User: The target is a mercuric resistance operon regulatory protein from Cyanobacteriota: MAVATRLRIGEVSKRTSIAVGALRYYESLGLLQSERGDNGYRYYPEEAVQQVQFIKKAQALGFSLEDIHEVLNVHRQGDVPCEFVQSLLQEKIEQLEAQIQKMTAFKVELEDYQDRWATRQPRPQPGDICPLISTVTL

The starting design is a 70-residue minibinder: NNDSPEERAIKEKIRDIIDEIEDILLKKLLKIKRKIKKAGGANAKEKDDALDKLMEASFNVLQEISNLLD

Here is the predicted structure of the unmutated complex.
């Protein structure tokens, strides 16, 4: 092997703008691997910078570290993980659509209470803090 | 950098404390992560993702503190 440019964790941190503690966390999860050098120190190969940059970008798209680990495993096996990445993206879009539907339903419910309360005030009951809230059903 | 020997010694002690905090945080949160995985359930993936984000945010704060010592 030619004299490899190998990086200590601080250099990976500087090149990627990822905290040293986070890089240690990625290694503990199996997303990164270090090697021992002849001097006994732990080093990261230059590929680690590209792998961390990939992790950073994939997280920005909302992928979990678990999903990213599977993508990296496919890549390490010599396969191109694009179909798997596409399926992860589709799953994320479906999750967002479900969240939007829930938020829209809640917005509609609040609008319904607002309309009802604007046109008809509920009668106060003994012990009520606010008669409007007392009409809310869980 | 114009730090006196005493100032350098204090900064090194603070860096050692930060390193110790990172080690404790890593160990405790990895333990919690294993508990979430073992317990399973409908919310396990959401809890696991939230824990990852918490870990990264926590280490980012500690890194910023460490950078102020430079």
């Amino acid at each position: 092997m030619a004299v490899a440019t190998r990086l200590r964790i601080g250099e990976v941190s500087k090149r990627t703008s990822i905290a040293v503690g986070a890089l240690r966390y990625y290694e503990s999860l199996g997303l990164l691997q270090s090697e021992r050098g002849d001097n006994g120190y732990r080093y990261y190969p230059e590929e680690a910078v590209q792998q961390v940059q990939f992790i950073k970008k994939a997280q920005a798209l909302g992928f979990s570290l678990e999903d990213i680990h599977e993508v990296l495993n496919v890549h390490r096996q010599g396969d191109v993980p694009c179909e798997f990445v596409q399926s992860l993206l589709q799953e994320k879009i479906e999750q967002l659509e479900a969240q939007i539907q829930k938020m829209t339903a809640f917005k509609v419910e609040l609008e319904d209470y607002q309309d009802r309360w604007a046109t008809r005030q509920p009668r106060p009951q003994p012990g009520d803090i606010c008669p409007l809230i007392s009409t809310v059903t869980l | 950098n114009n730090d006196s020997p005493e100032e350098r010694a204090i900064k090194e002690k603070i860096r050692d404390i930060i390193d110790e905090i990172e080690d404790i945080l890593l160990k405790k949160l990895l333990k919690i992560k294993r508990k979430i995985k073992k317990a399973g359930g409908a919310n396990a993936k959401e809890k696991d993702d939230a824990l990852d984000k918490l870990m990264e945010a926590s280490f980012n704060v500690l890194q910023e503190i460490s950078n102020l010592l430079d």

How does it sit on the target?

Advisor: Two binder helices lie against a mostly helical patch, with Leu26, Leu30, Asp52, Met55 and Phe59 gathered around target Tyr25. Binder Asp23 and Lys45 form salt bridges with target Arg24 and Asp67, respectively. All structures and binding outcomes here come from computation, not measurement.

User: Binder Asp52, in helix 2, hydrogen-bonds to target Tyr25 and rests against it and Leu65. True or false: Asp52→Arg would outperform the starting design.

Advisor: False, it is predicted to do far worse, with no reliable binding arrangement. The long, positive arginine probably cannot reproduce aspartate's close fit.

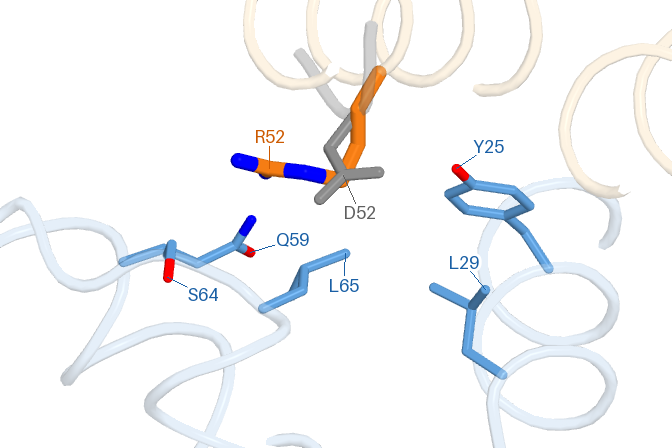
Asp52→Arg overlaid on the earlier pose, with the old side chain gray, the new one orange and target residues, including Tyr25 and Leu65, blue. Each close-up shows one of several predicted models, with close polar atoms joined by dashes; the text follows the consensus of the predictions, so the two can differ.

User: Binder Asp48, in helix 2, sits near the similarly charged target Glu66. Does binding survive Asp48→Pro intact?

Advisor: No, predicted binding weakens sharply, and the binder's placement becomes uncertain. Proline removes the repulsion but lacks a backbone amide hydrogen, so it likely disrupts the helix.

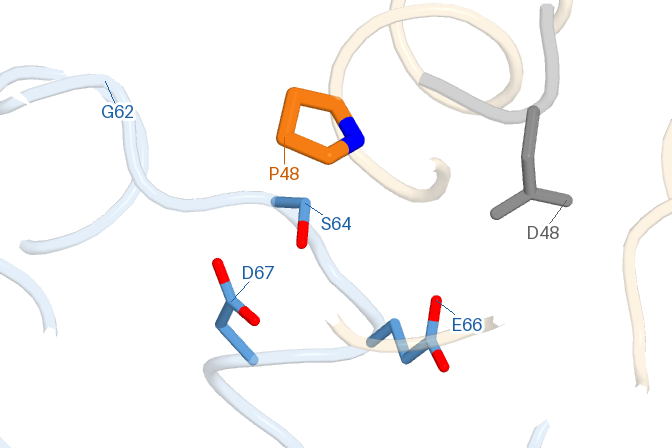
Asp48→Pro on the earlier pose, near target Ser64, Glu66 and Asp67.

User: Binder Leu26, in helix 1, contacts target Arg24 and Tyr25, while Phe59, in helix 2, covers target Gly21, Ala22 and Tyr25. Do Leu26→Pro and Phe59→Ile together strengthen binding?

Advisor: No, modelled binding is much weaker, without a convincing complex. A distorted helix or lost aromatic surface could each be responsible.

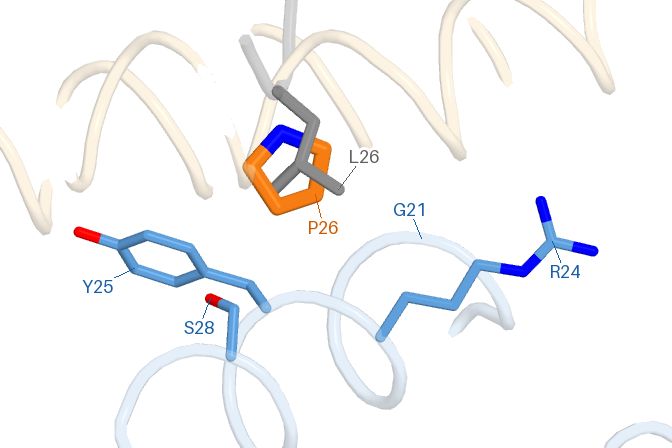
Leu26→Pro beside target Arg24 and Tyr25.

User: Binder Gln63, in helix 2, touches target Ala19 and hydrogen-bonds to the backbone of target Val20. True or false: Gln63→His would beat the start.

Advisor: False, it is expected to underperform. Histidine keeps the Ala19 contact but loses the hydrogen bond, perhaps because its ring cannot match glutamine's reach.

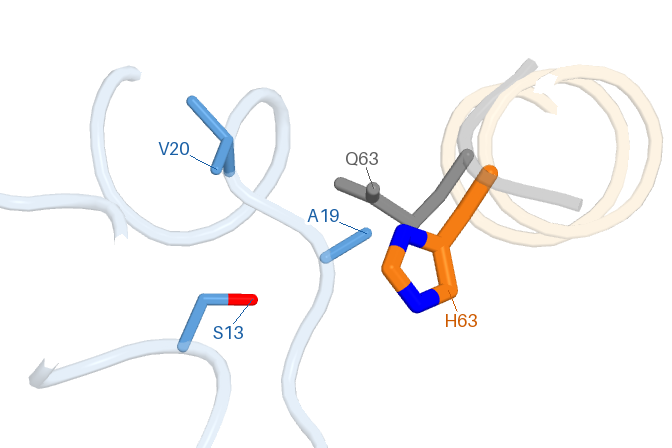
Gln63→His beside target Ala19 and Val20.

User: Does binding withstand Asp52→Trp, at the binder's hydrogen bond to target Tyr25?

Advisor: No, computed binding falls steeply, and no dependable pose emerges. The bulky ring probably crowds the site while removing the hydrogen-bond acceptor.

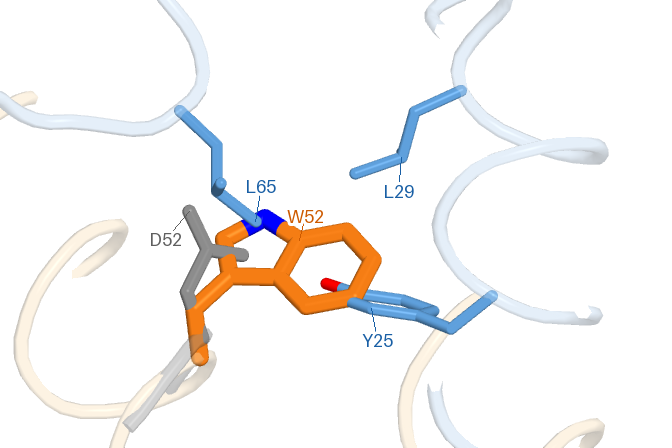
Asp52→Trp on the earlier pose, with target Tyr25, Leu29 and Leu65.

User: Binder Glu22, in helix 1, only grazes target Gly21 and Arg24. Does Glu22→Tyr bring stronger binding?

Advisor: No, predicted binding is far weaker, with no clear docking position. Such light contacts hardly explain this, though losing negative charge near Arg24 may matter.

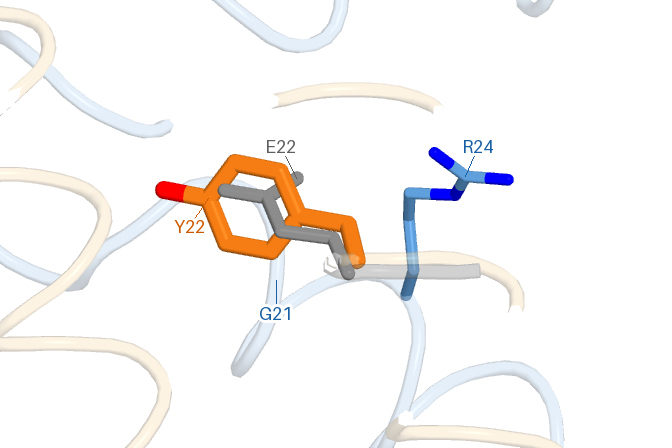
Glu22→Tyr near target Gly21 and Arg24.

User: In helix 2, binder Met55 and Phe59 both press on target Tyr25, and Phe59 also meets target Gly21 and Ala22. True or false: Met55→Gly with Phe59→Gln would outperform the start.

Advisor: False, the pair is predicted to fare far worse, leaving the complex unresolved. Both mutations remove hydrophobic surface, and glycine may loosen the helix, but their effects cannot be separated.

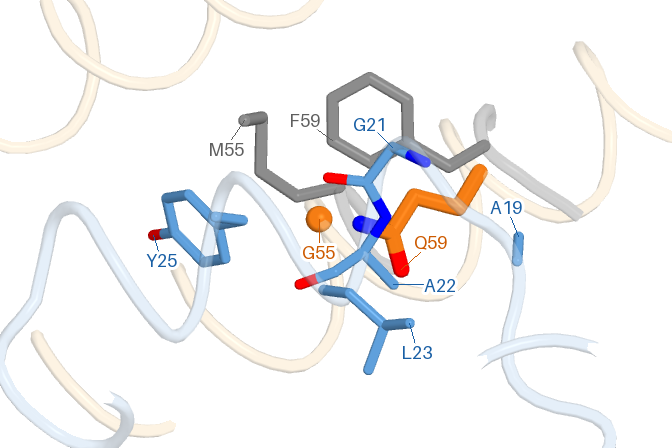
Met55→Gly and Phe59→Gln on the earlier pose, with target Gly21, Ala22 and Tyr25.

User: Does binding survive Glu22→Lys, where the binder brushes target Gly21 and Arg24?

Advisor: No, modelled binding weakens greatly, without a trustworthy pose. Lysine may repel Arg24, and together with the tyrosine result this suggests a preference for an acid here.

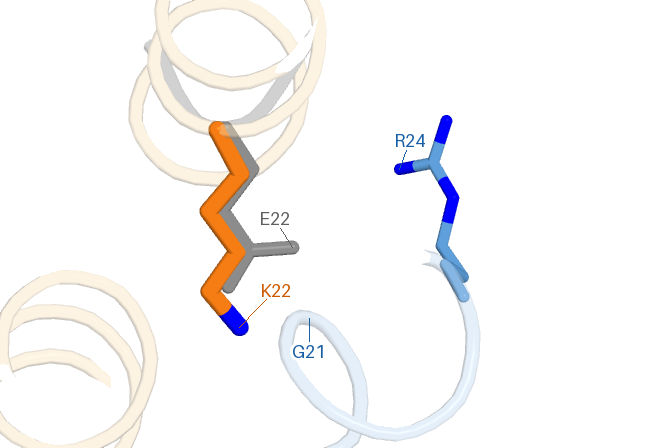
Glu22→Lys on the earlier pose, near target Gly21 and Arg24.

User: Does Asp52→Val, against target Tyr25 and Leu65, make the binder hold more tightly?

Advisor: No, predicted binding drops heavily, and placement is uncertain. Even a compact replacement fails, suggesting that aspartate's polar chemistry matters beyond its size.

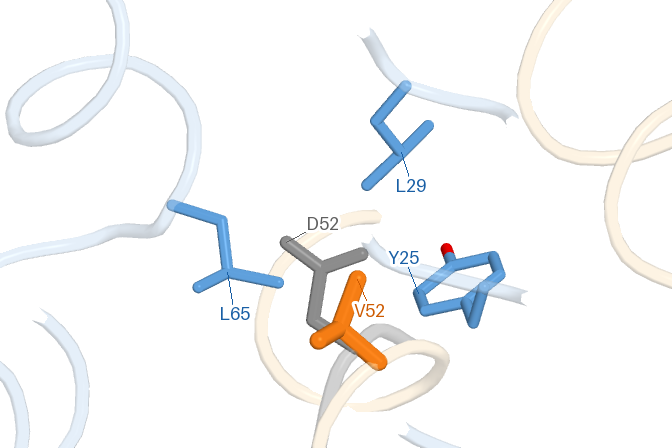
Asp52→Val on the earlier pose, with target Tyr25, Leu29 and Leu65.

User: Binder Leu68, near the end of helix 2, has no lasting target contact. True or false: Leu68→Ser would outperform the start.

Advisor: True, it is predicted to bind better, and this variant becomes the working design. Serine makes no consistent contact either, so the interface does not explain the gain.

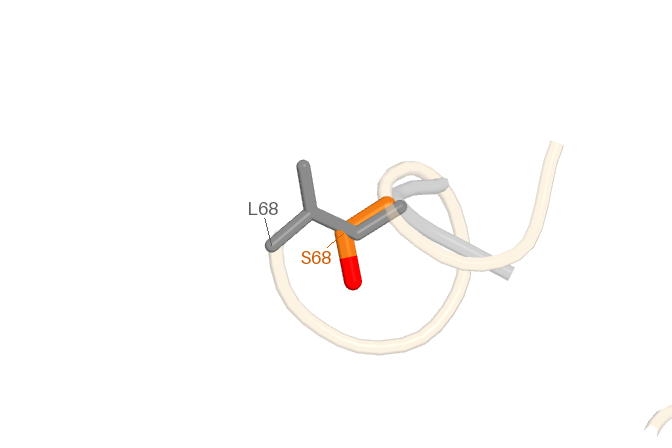
Leu68→Ser, with no target residue close enough to draw.

User: Binder Glu56, in helix 2, hydrogen-bonds to target Tyr26 and Gln59. Does binding survive Glu56→Gln intact?

Advisor: Yes, computed binding is about level with the working design. Glutamine keeps both hydrogen bonds, so the charge seems dispensable. The mutation is not carried forward.

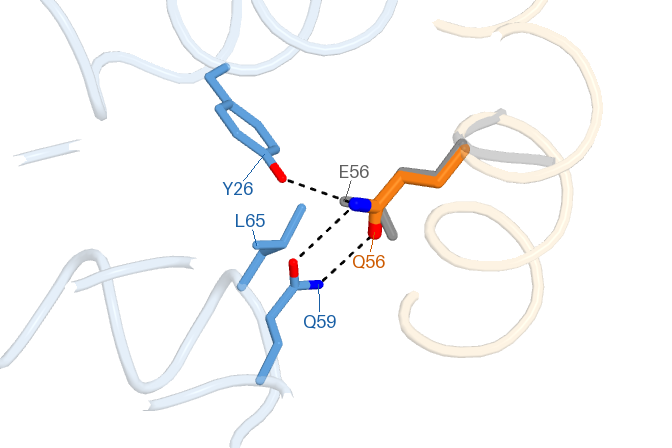
Glu56→Gln beside target Tyr26 and Gln59.

User: Binder Leu30, in helix 1, lies against target Tyr25 and Ser28. Does Leu30→Asn bring stronger binding?

Advisor: No, predicted binding roughly matches the working design, which keeps leucine. Asparagine hydrogen-bonds to target Ser28, possibly offsetting the lost packing.

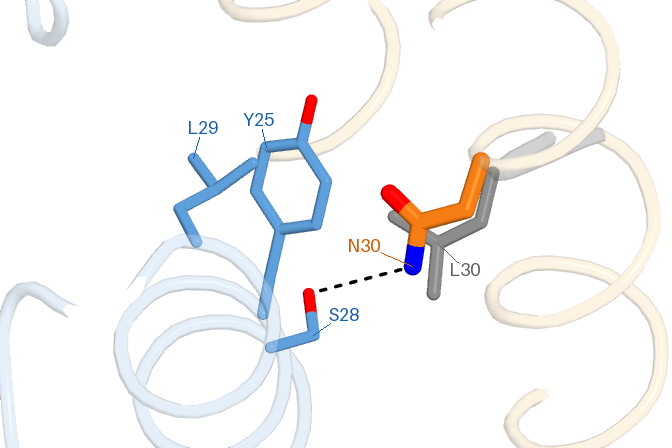
Leu30→Asn beside target Tyr25 and Ser28.

User: Binder Leu26 nestles against target Arg24 and Tyr25. True or false: Leu26→Tyr would beat the working design.

Advisor: False, it is expected to bind less well. Tyrosine keeps both contacts and adds a hydrogen bond to the backbone of target Tyr25, but accommodating its larger ring may cost more than that bond returns.

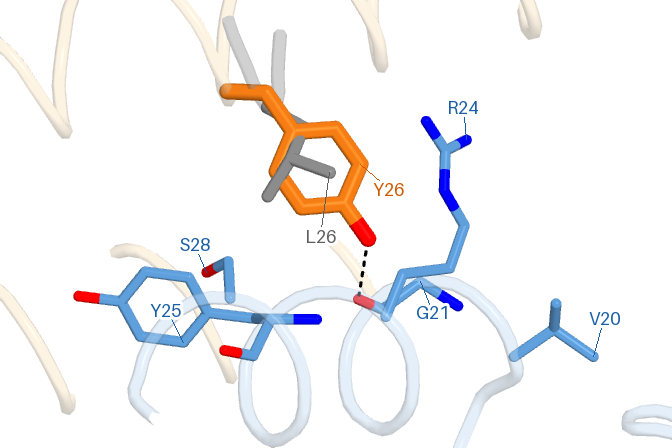
Leu26→Tyr beside target Arg24 and Tyr25.

User: Does binding survive Leu26→Ile, at that same contact with target Arg24 and Tyr25?

Advisor: Yes, and it is predicted to improve, so Ile26 joins Ser68 in the working design. Isoleucine keeps both partners. Elsewhere, binder Glu22, Leu29 and Asp49 now pack against target Gly21, Tyr25 and Ser64, respectively, while binder Leu30 loses target Tyr25 and Ser28. The different branching may let the helices settle more favorably.

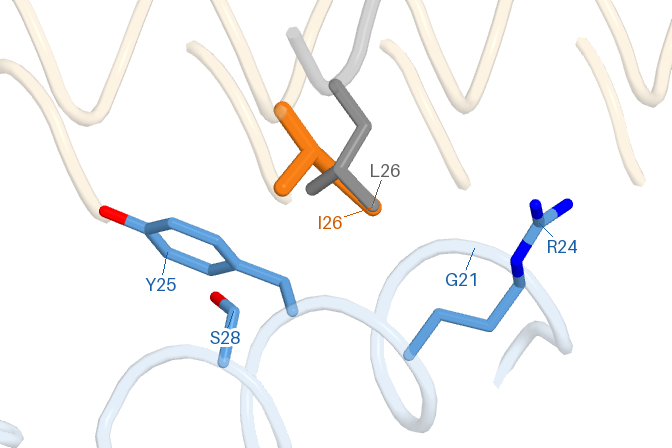
Leu26→Ile with target Gly21, Arg24, Tyr25 and Ser28.

User: Binder Asp19, in helix 1, just skims target Arg24. Does Asp19→Glu strengthen binding?

Advisor: No, modelled binding is about the same, and aspartate stays. Glutamate offers the same charge and similarly faint contact, which probably explains the tie.

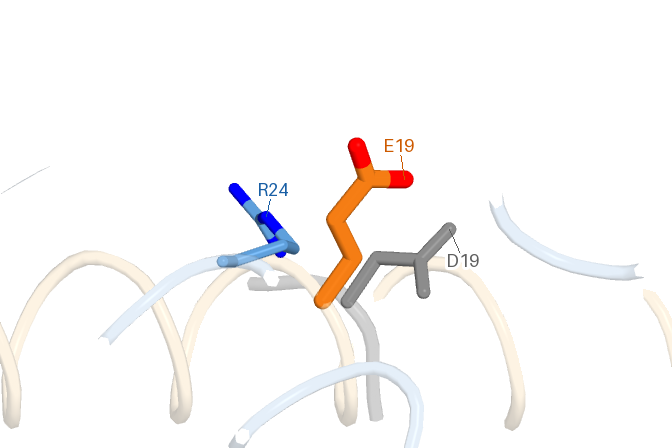
Asp19→Glu near target Arg24.

User: Binder Ile26 now rests on target Arg24 and Tyr25. True or false: Ile26→Glu would outperform the working design.

Advisor: False, it is predicted to do far worse, with no credible pose. Despite the nearby arginine, this position seems to need hydrophobic packing, and burying a charge is costly.

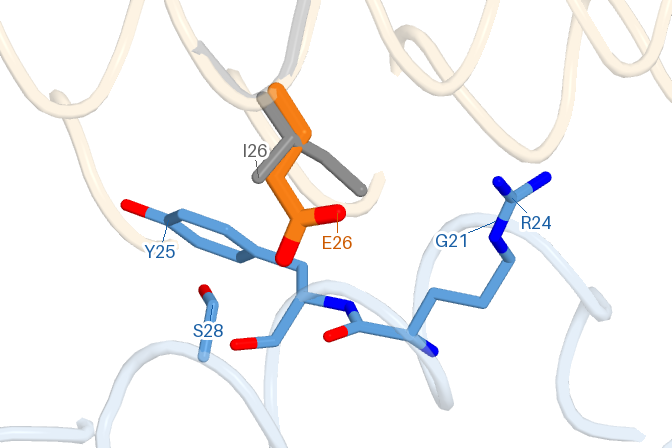
Ile26→Glu on the earlier pose, beside target Arg24 and Tyr25.

User: Binder Glu22 now touches target Gly21 and forms a salt bridge with target Arg24. Does binding survive Glu22→Asp?

Advisor: Yes, it is computed to stay essentially intact, though the working design keeps glutamate. Aspartate retains the Gly21 contact without the salt bridge, so negative charge may matter more than that particular pairing.

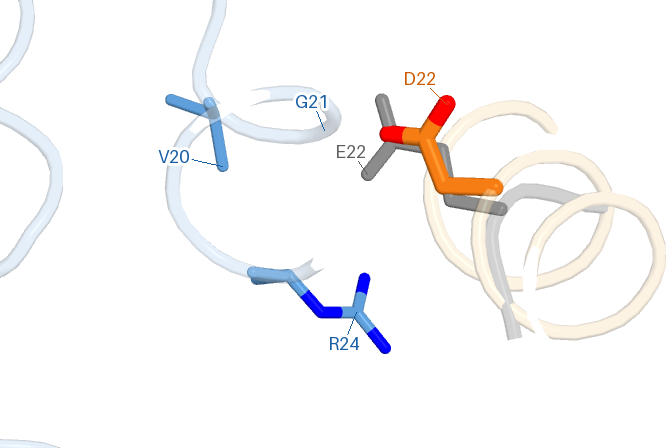
Glu22→Asp near target Gly21 and Arg24.

User: Binder Leu29, in helix 1, contacts target Tyr25. Binder Glu56 leans on target Tyr26 and hydrogen-bonds to it and target Gln59. Do Leu29→Ala and Glu56→Leu together bring stronger binding?

Advisor: Yes, stronger binding is predicted, and both are kept. Ala29 still touches target Tyr25, while Leu56 gives up the hydrogen bonds and packs against target Ala22 and Tyr26. Nonpolar packing may outweigh those bonds, or alanine may ease the fit, but neither mutation can be credited alone.

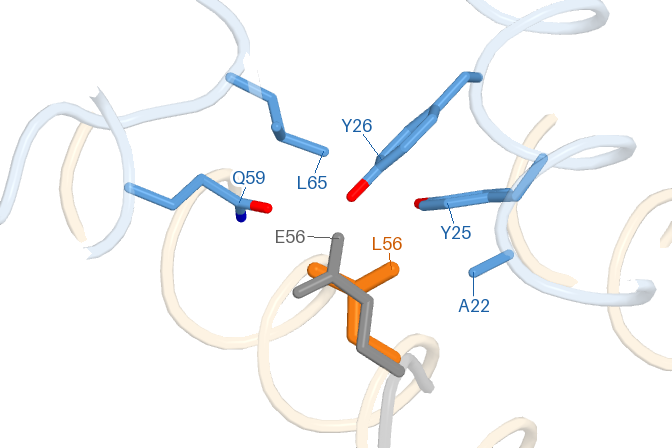
Glu56→Leu with target Ala22, Tyr26 and Gln59.

User: Which design is best overall?

Advisor: The one combining Leu26→Ile, Leu29→Ala, Glu56→Leu and Leu68→Ser, which has a confidently modelled interface and is predicted to bind far better than the start: NNDSPEERAIKEKIRDIIDEIEDILIKKALKIKRKIKKAGGANAKEKDDALDKLMLASFNVLQEISNSLD

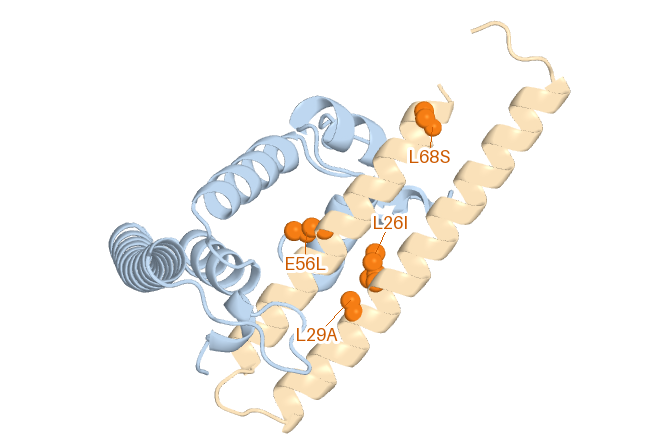
The final complex, with the target pale blue, the binder pale orange and side chains that differ from the start as orange spheres.

User: What does this target want from a binder?

Advisor: The predictions favor nonpolar packing around target Tyr25, supplied by binder Ile26, Ala29, Met55 and Phe59, with Leu56 extending it to target Ala22 and Tyr26. Shape matters at binder position 26, where isoleucine beats leucine and leucine beats tyrosine.

They also favor specific polar residues on the binder: Asp52 to hydrogen-bond with target Tyr25, Gln63 to reach the backbone of target Val20, and an acid at position 22 near target Arg24. Binder positions 19 and 30 tolerate the replacements tried, and serine is preferred to leucine at 68 for reasons the contacts leave open.

The predictions argue against replacing binder Asp52, putting tyrosine or lysine at 22, or burying an acid at 26. They also disfavor proline within the helices and stripping away Met55 and Phe59 together.